The target is the Transcription activator effector binding protein from Bacillota, or one domain of it.

Target sequence: MIESGKEFIMENVLSLRKKMTQKELDNQLEKIGEFLQNNGATQAGPIVTVTFGIETKEREPLLDMEILVPMDKELELSGDYVFKPLFRITNAVYARHKGNPADLQRTYNEMILFIQENNLQQITVGYNVLINEPMPGLTLDDMIIDVYIGINPNIL

Starting minibinder sequence: MSDRNRVRMRFEGNSLIVRLPDGNEFRFTFDGDDDDDDDVVEYEFSDDPEERRNFLLFLLSLNRDPQ

A model of the two together, with the target as the first chain:
Amino acid sequence: MIESGKEFIMENVLSLRKKMTQKELDNQLEKIGEFLQNNGATQAGPIVTVTFGIETKEREPLLDMEILVPMDKELELSGDYVFKPLFRITNAVYARHKGNPADLQRTYNEMILFIQENNLQQITVGYNVLINEPMPGLTLDDMIIDVYIGINPNIL
Amino acid sequence: MSDRNRVRMRFEGNSLIVRLPDGNEFRFTFDGDDDDDDDVVEYEFSDDPEERRNFLLFLLSLNRDPQ
């Protein structure tokens, strides 16, 4: 079910925007986890990803993407990490994808069609929220990803 | 055996085909021409929960709004 007028909020967000291959993304996520642990902080909610573009580099995908990690406290960040005290989408089209994350394109296509049919104006890229993390006993078909697409609140 | 834990990736033209260990295949299309051959790139699907989470974050990030 696709809904409009939804709000999504996270506080104390570590943001990293980088062009990454699969291996580089894995390495960066590991480094973020180590950074939080070393600074006495924990992840306070789901990880959010945003893809701005995909290129091919040496026969593999190179993603221009942002990783958003909500923390349980404010930390002093430096280097490539940007601190966002508040991350908020205030008028979103929302959908919950249940199933294999690789099939998320279907959900995106339905959301874009909904936006067009309702004469809405998209003002953000899609934000992917990994609701449940893979654990022993969970299959890919058990995964839940929420998608938020920001909409212009000033259009009728 | 070990093949049960493998994610297989291959290019077909401008598309990346991802085959998960459960046998499902997914197609991702990229911009631009590709003059290289269509060799298969294999990724191993780890038993470690954190590495699996990281790979799933990569996989879902291959899906984006079309424009």

Every structure and binding outcome here is an in silico prediction, not a measurement.

The first candidate carries N54R, in the binder's helix, where the asparagine hydrogen-bonds to target D26 and rests against D26 and L29. It underperforms the starting design in silico. The variant cannot be placed reliably on the target, so its contacts are unknown. Arginine should complement an aspartate in charge, but it may be too long for a spot that suits a short amide.

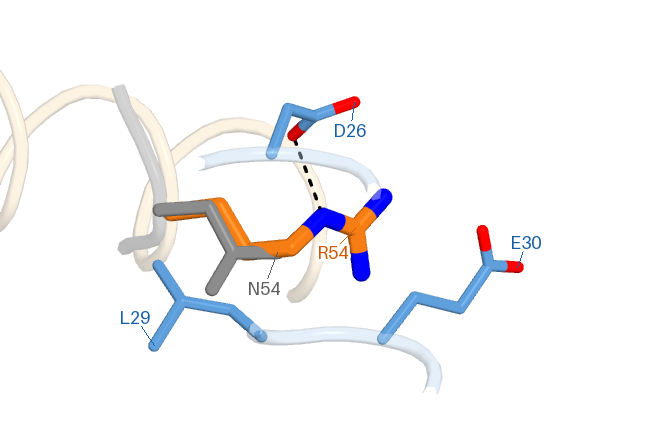
N54R beside target D26, L29 and E30, with the old side chain in gray, the new one in orange and target residues in blue. Dashes in these pictures mark polar contacts in a single prediction; a bond that most other predictions lack is treated as absent in the text.

S61W edits the end of the binder's helix, where serine hydrogen-bonds to target T49 and, through its backbone, to target T51. This candidate comes out far behind in the prediction. No dependable pose emerges, and a likely reason is that the helix lies too close to the target's strand here to admit an indole ring.

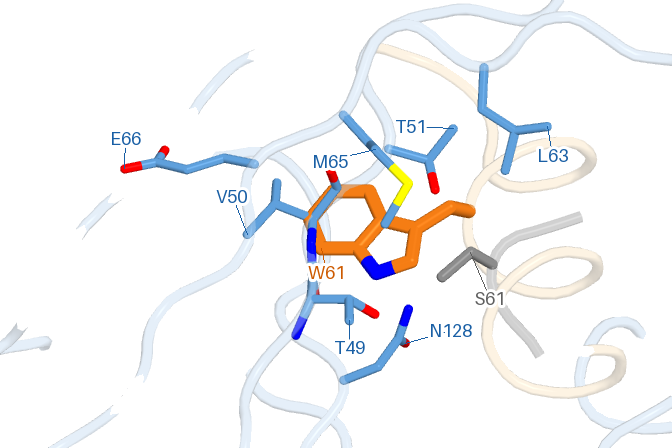
S61W laid onto the earlier design's pose, among target T49, V50, T51, L63, M65, E66 and N128.

E50S replaces a glutamate in the binder's helix that only grazes target E30. The prediction is essentially unchanged, and the starting design remains the current lead. The serine and binder N54 both hydrogen-bond to target E30, while binder F28 leaves target A102. Such hydrogen bonds may add little because they replace similar bonds to water.

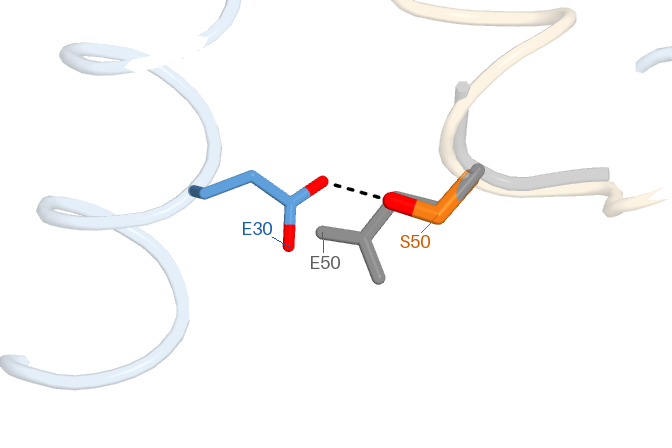
E50S beside target E30.

D39N neutralizes a binder loop aspartate that brushes target R59. The candidate comes out about level with the current lead, and the edit is not kept. The asparagine settles against that arginine, so closer packing may simply offset the loss of a weak charge attraction.

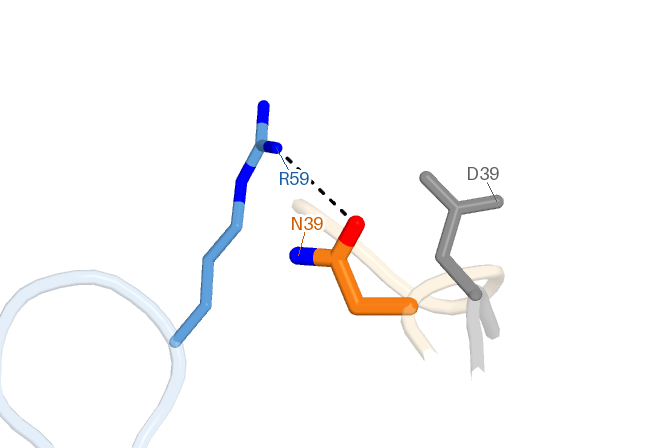
D39N beside target R59.

R53L changes an arginine in the binder's helix that lies against target I47, L130, E133 and P134 and forms a salt bridge with E133. The candidate underperforms by a wide margin in silico. Its placement on the target is uncertain. Leucine is hydrophobic enough for such a patch, but the position probably needs arginine's reach, its charge, or both.

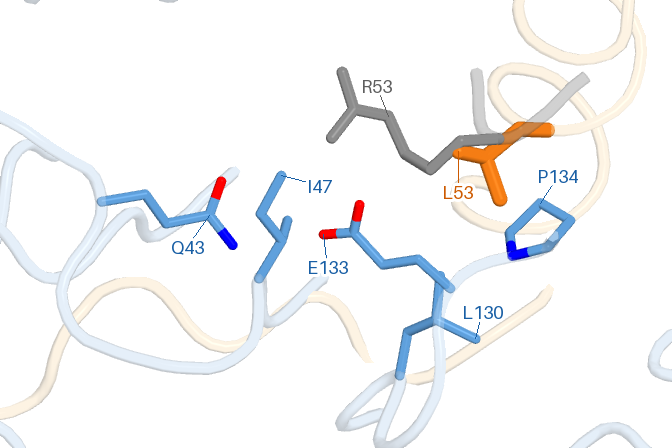
R53L laid onto the earlier design's pose, near target Q43, I47, L130, E133 and P134.

F11T removes an aromatic ring from the binder's first strand, where it touches target T56, R59 and E60. The modelled interface fares about the same, and the current lead stays. Threonine makes no lasting contact, and binder L16 also loses target P61, which suggests that this patch contributes little in the starting design.

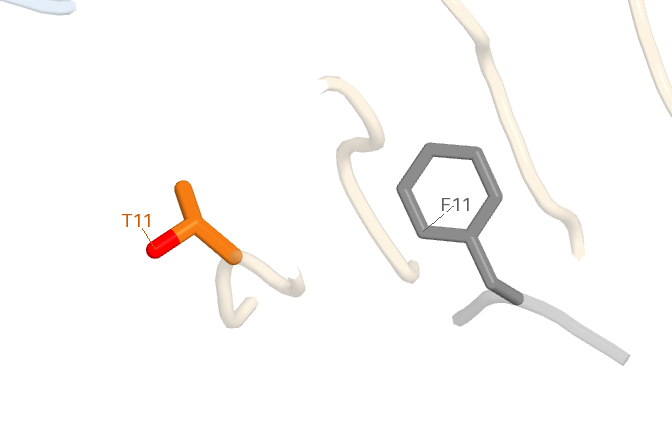
F11T, with the old binder laid onto the new pose and no target residue close enough to draw.

D34P puts proline at a binder loop position that has no consistent contact with the target. The prediction hardly moves, and the edit is set aside. Proline stays off the target too, although binder Q67 now reaches target Q122. The loop appears to tolerate a stiffer backbone without profiting from it.

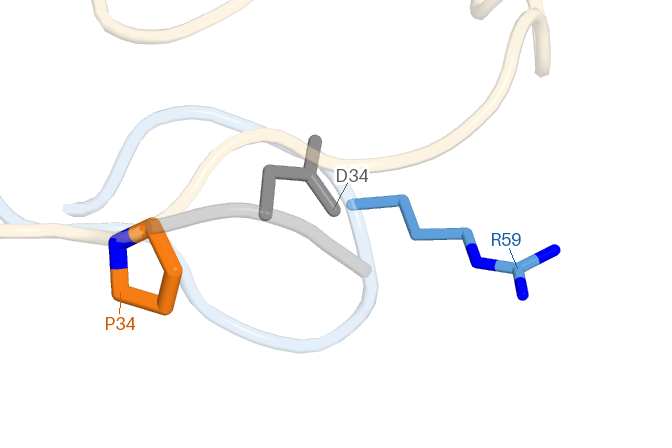
D34P with target R59.

Y43Q edits the binder's fourth strand, where tyrosine leans on target Q22. This candidate comes out behind in the prediction. Glutamine hydrogen-bonds to the same residue, but among other shifts, binder R53 and N54 lose their packing on target L130 and D26, respectively. A broad ring may seat the binder better than a flexible amide does.

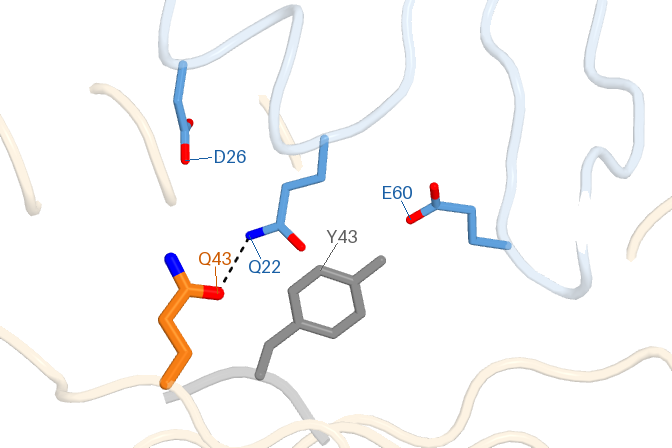
Y43Q near target Q22, D26 and E60.

T29A trims a threonine in the binder's third strand that makes no stable contact with the target. The modelled interface improves greatly, and this candidate becomes the current lead. Alanine itself only skims target I54, but nearby binder D31 now packs against that isoleucine and hydrogen-bonds to its backbone. Binder F11 gains target P61 as binder L62 loses it, and binder D22 is no longer near the like charge of target D141. The benefit is probably indirect, with the smaller side chain letting the adjoining loop settle onto the target's strand.

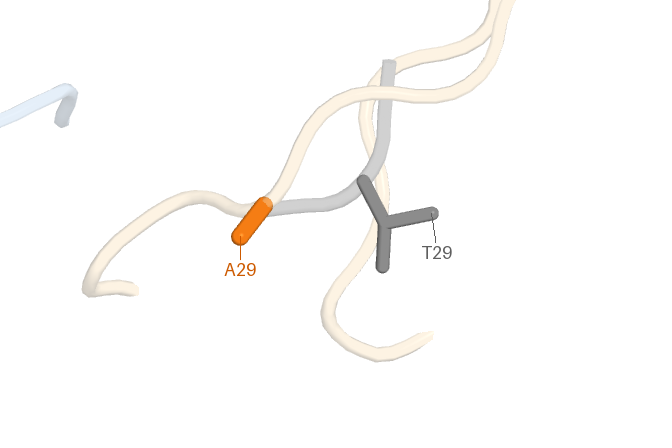
T29A, with no target residue close enough to draw.

With T29A carried forward, R52G removes a side chain in the binder's helix that rests on target P134. The modelled interface deteriorates sharply. Glycine scarcely reaches that proline, binder F45 loses target L140, and binder R53 loses target L130, despite some gains elsewhere. Both the missing side chain and glycine's tendency to loosen a helix could contribute.

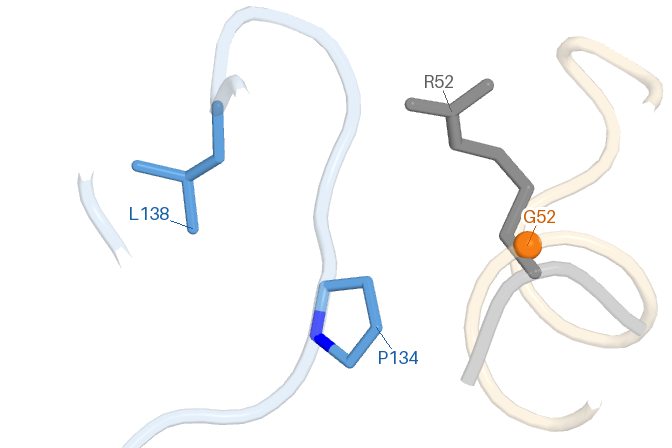
R52G near target P134 and L138.

R64W sits in the loop after the binder's helix, where arginine touches target I54 and its backbone hydrogen-bonds to target Q105. The candidate falls far behind the current lead in the prediction. Tryptophan spreads over target T51, F52, G53 and I54, yet binder F11 comes away from target T56, E60 and P61. The binder seems to shift as a whole, at a cost that the local packing does not repay.

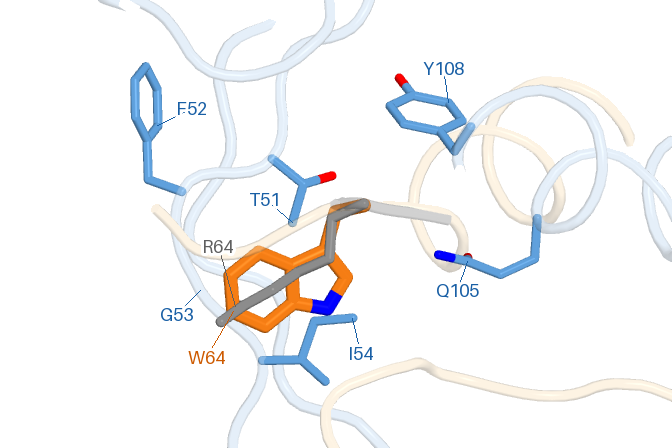
R64W among target T51, F52, G53, I54, Q105 and Y108.

R64S puts a small polar residue in place of the same binder arginine, with its contacts to target I54 and Q105. It also underperforms heavily in silico. Serine touches target Y108 and hydrogen-bonds to target N128, and binder F11 again leaves its patch. Since both large and small replacements do poorly, crowding alone is an unlikely explanation; arginine's long, flexible, charged side chain may help set the pose.

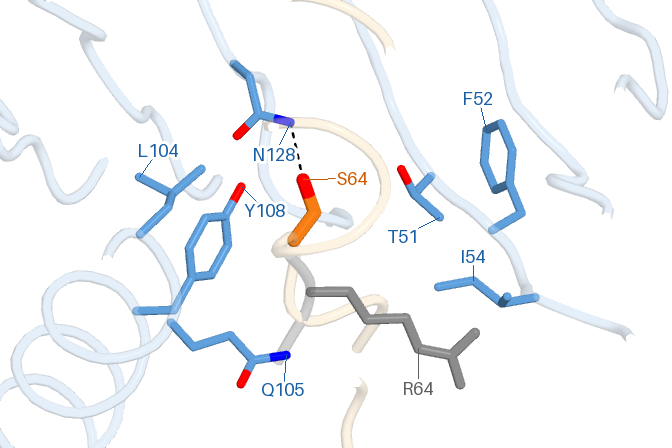
R64S among target T51, F52, I54, L104, Q105, Y108 and N128.

L60A shortens a leucine in the binder's helix that presses against target N128 and L130. This candidate outperforms the current lead in silico and takes its place. Alanine makes only glancing contact with target P101, L104, N128 and I145. Binder P49 now meets target P134, M135 and P136, while binder L56 gives up target P134 and binder L57 gives up target L29 and I47. Less bulk beside the polar target N128 may let the helix reseat, and alanine suits a helical backbone.

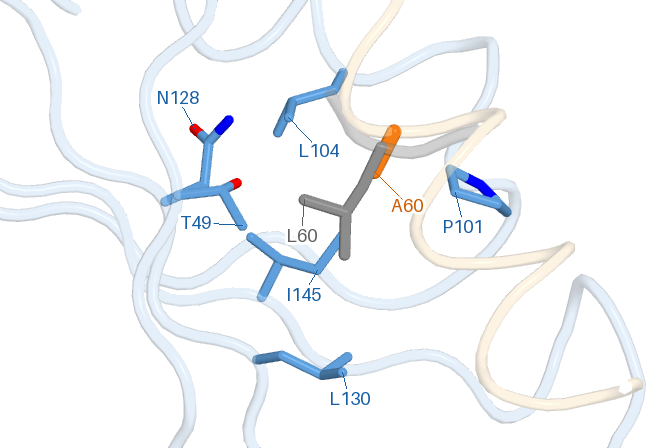
L60A among target T49, P101, L104, N128, L130 and I145.

The next candidate adds N54R to a binder that now holds T29A and L60A. The asparagine still hydrogen-bonds to target D26 and touches target L29. The modelled interface deteriorates. Arginine forms salt bridges with target D26 and E30 and stays against L29, while binder R53 loses target L138. Having fallen behind in both backgrounds, this edit suggests that a compact fit matters more here than pairing charges.

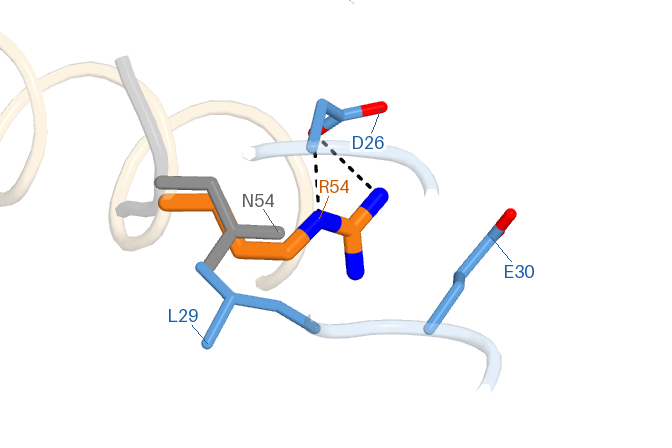
N54R with target D26, L29 and E30.

L56A cuts back a leucine in the binder's helix that nestles among target P101, L138, T139, L140 and M143. The prediction puts this candidate far behind. Of those partners, alanine retains only M143, and binder L57 and F58 lose target T49 and P61, respectively. This leucine probably fills a largely hydrophobic hollow that a methyl group cannot, so the substitution that helps at binder position 60 hurts one turn away.

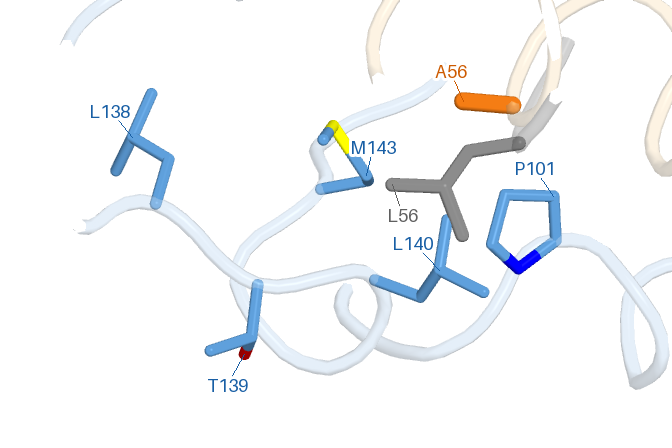
L56A among target P101, L138, T139, L140 and M143.

V41M lengthens a side chain on the binder's fourth strand that contacts target R59 and E60. The candidate roughly ties the current lead in silico and is not adopted. Methionine lies against target E60 and P61 instead, apparently an even trade along the same loop.

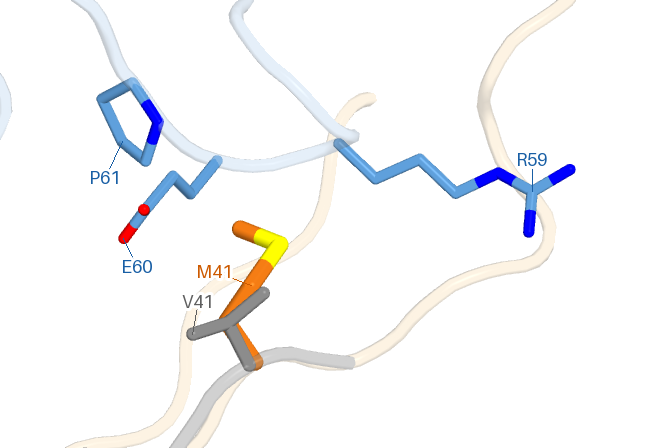
V41M beside target R59, E60 and P61.

R64G strips the side chain from the binder's loop arginine, which in the current lead lies against target T51 and G53. The modelled interface deteriorates severely. Glycine only grazes target Q105 and Y108, and binder D31 loses both its packing and its hydrogen bond with target I54. As with tryptophan and serine, the losses extend beyond the edited site, consistent with arginine helping to position the binder.

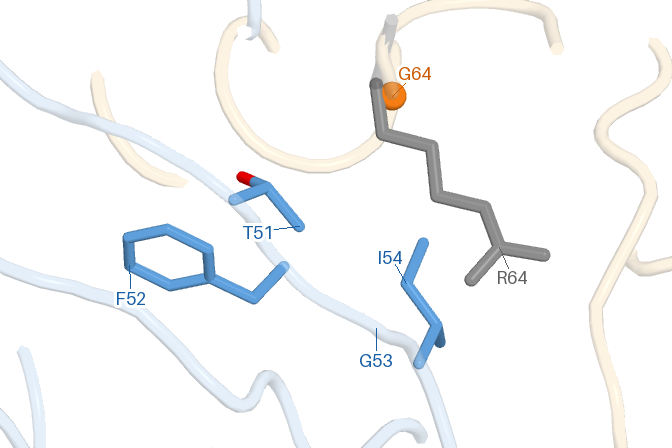
R64G near target T51, F52, G53 and I54.

The best design overall carries T29A and L60A. It comes out far ahead of the starting design in the prediction, and its interface is modelled with confidence.

Final sequence: MSDRNRVRMRFEGNSLIVRLPDGNEFRFAFDGDDDDDDDVVEYEFSDDPEERRNFLLFLASLNRDPQ

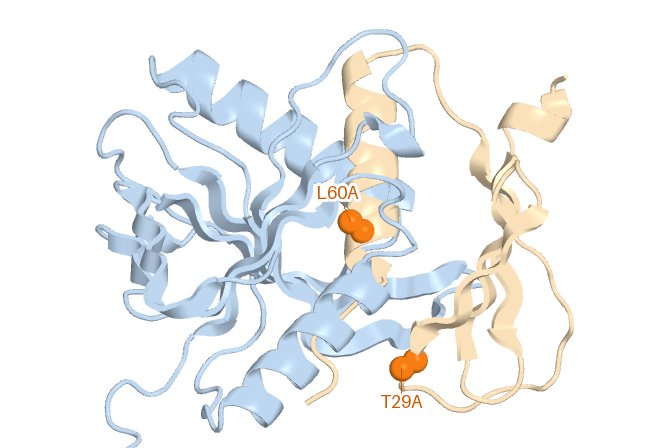
The whole final complex, with the target in pale blue, the binder in pale orange and the side chains changed by T29A and L60A as orange spheres.

Against this target, the predictions favor a binder whose helix and following loop carry the interface. They favor leucine at binder position 56, in the hollow lined by target P101, L138, L140 and M143, and arginine at binder positions 52 and 53, along the target loop around P134. The salt bridge from binder R53 is absent in the final complex, so its reach and packing may matter as much as its charge. At binder position 64, arginine does far better than tryptophan, serine or glycine. Binder L57, F58 and L62 add hydrophobic contacts, although no edit tests them.

Other positions are predicted to need compact side chains: asparagine at binder position 54 facing target D26, alanine at 60 near target N128, and serine at 61 against the strand bearing target T51. In the binder's sheet, the predictions prefer tyrosine to glutamine at 43, against target Q22, and favor alanine at 29, which appears to let binder D31 engage the backbone of target I54. The edits tried at binder positions 11, 34, 39, 41 and 50 make little difference.

The predictions argue against large side chains at binder positions 54 and 61, against shrinking L56, and against the tested replacements of R52, R53 and R64. They also give no reason to pursue a hydrogen bond or salt bridge for its own sake: several candidates gain one and come out level or behind, while both retained edits make a side chain smaller and seem to let its neighbors fit better.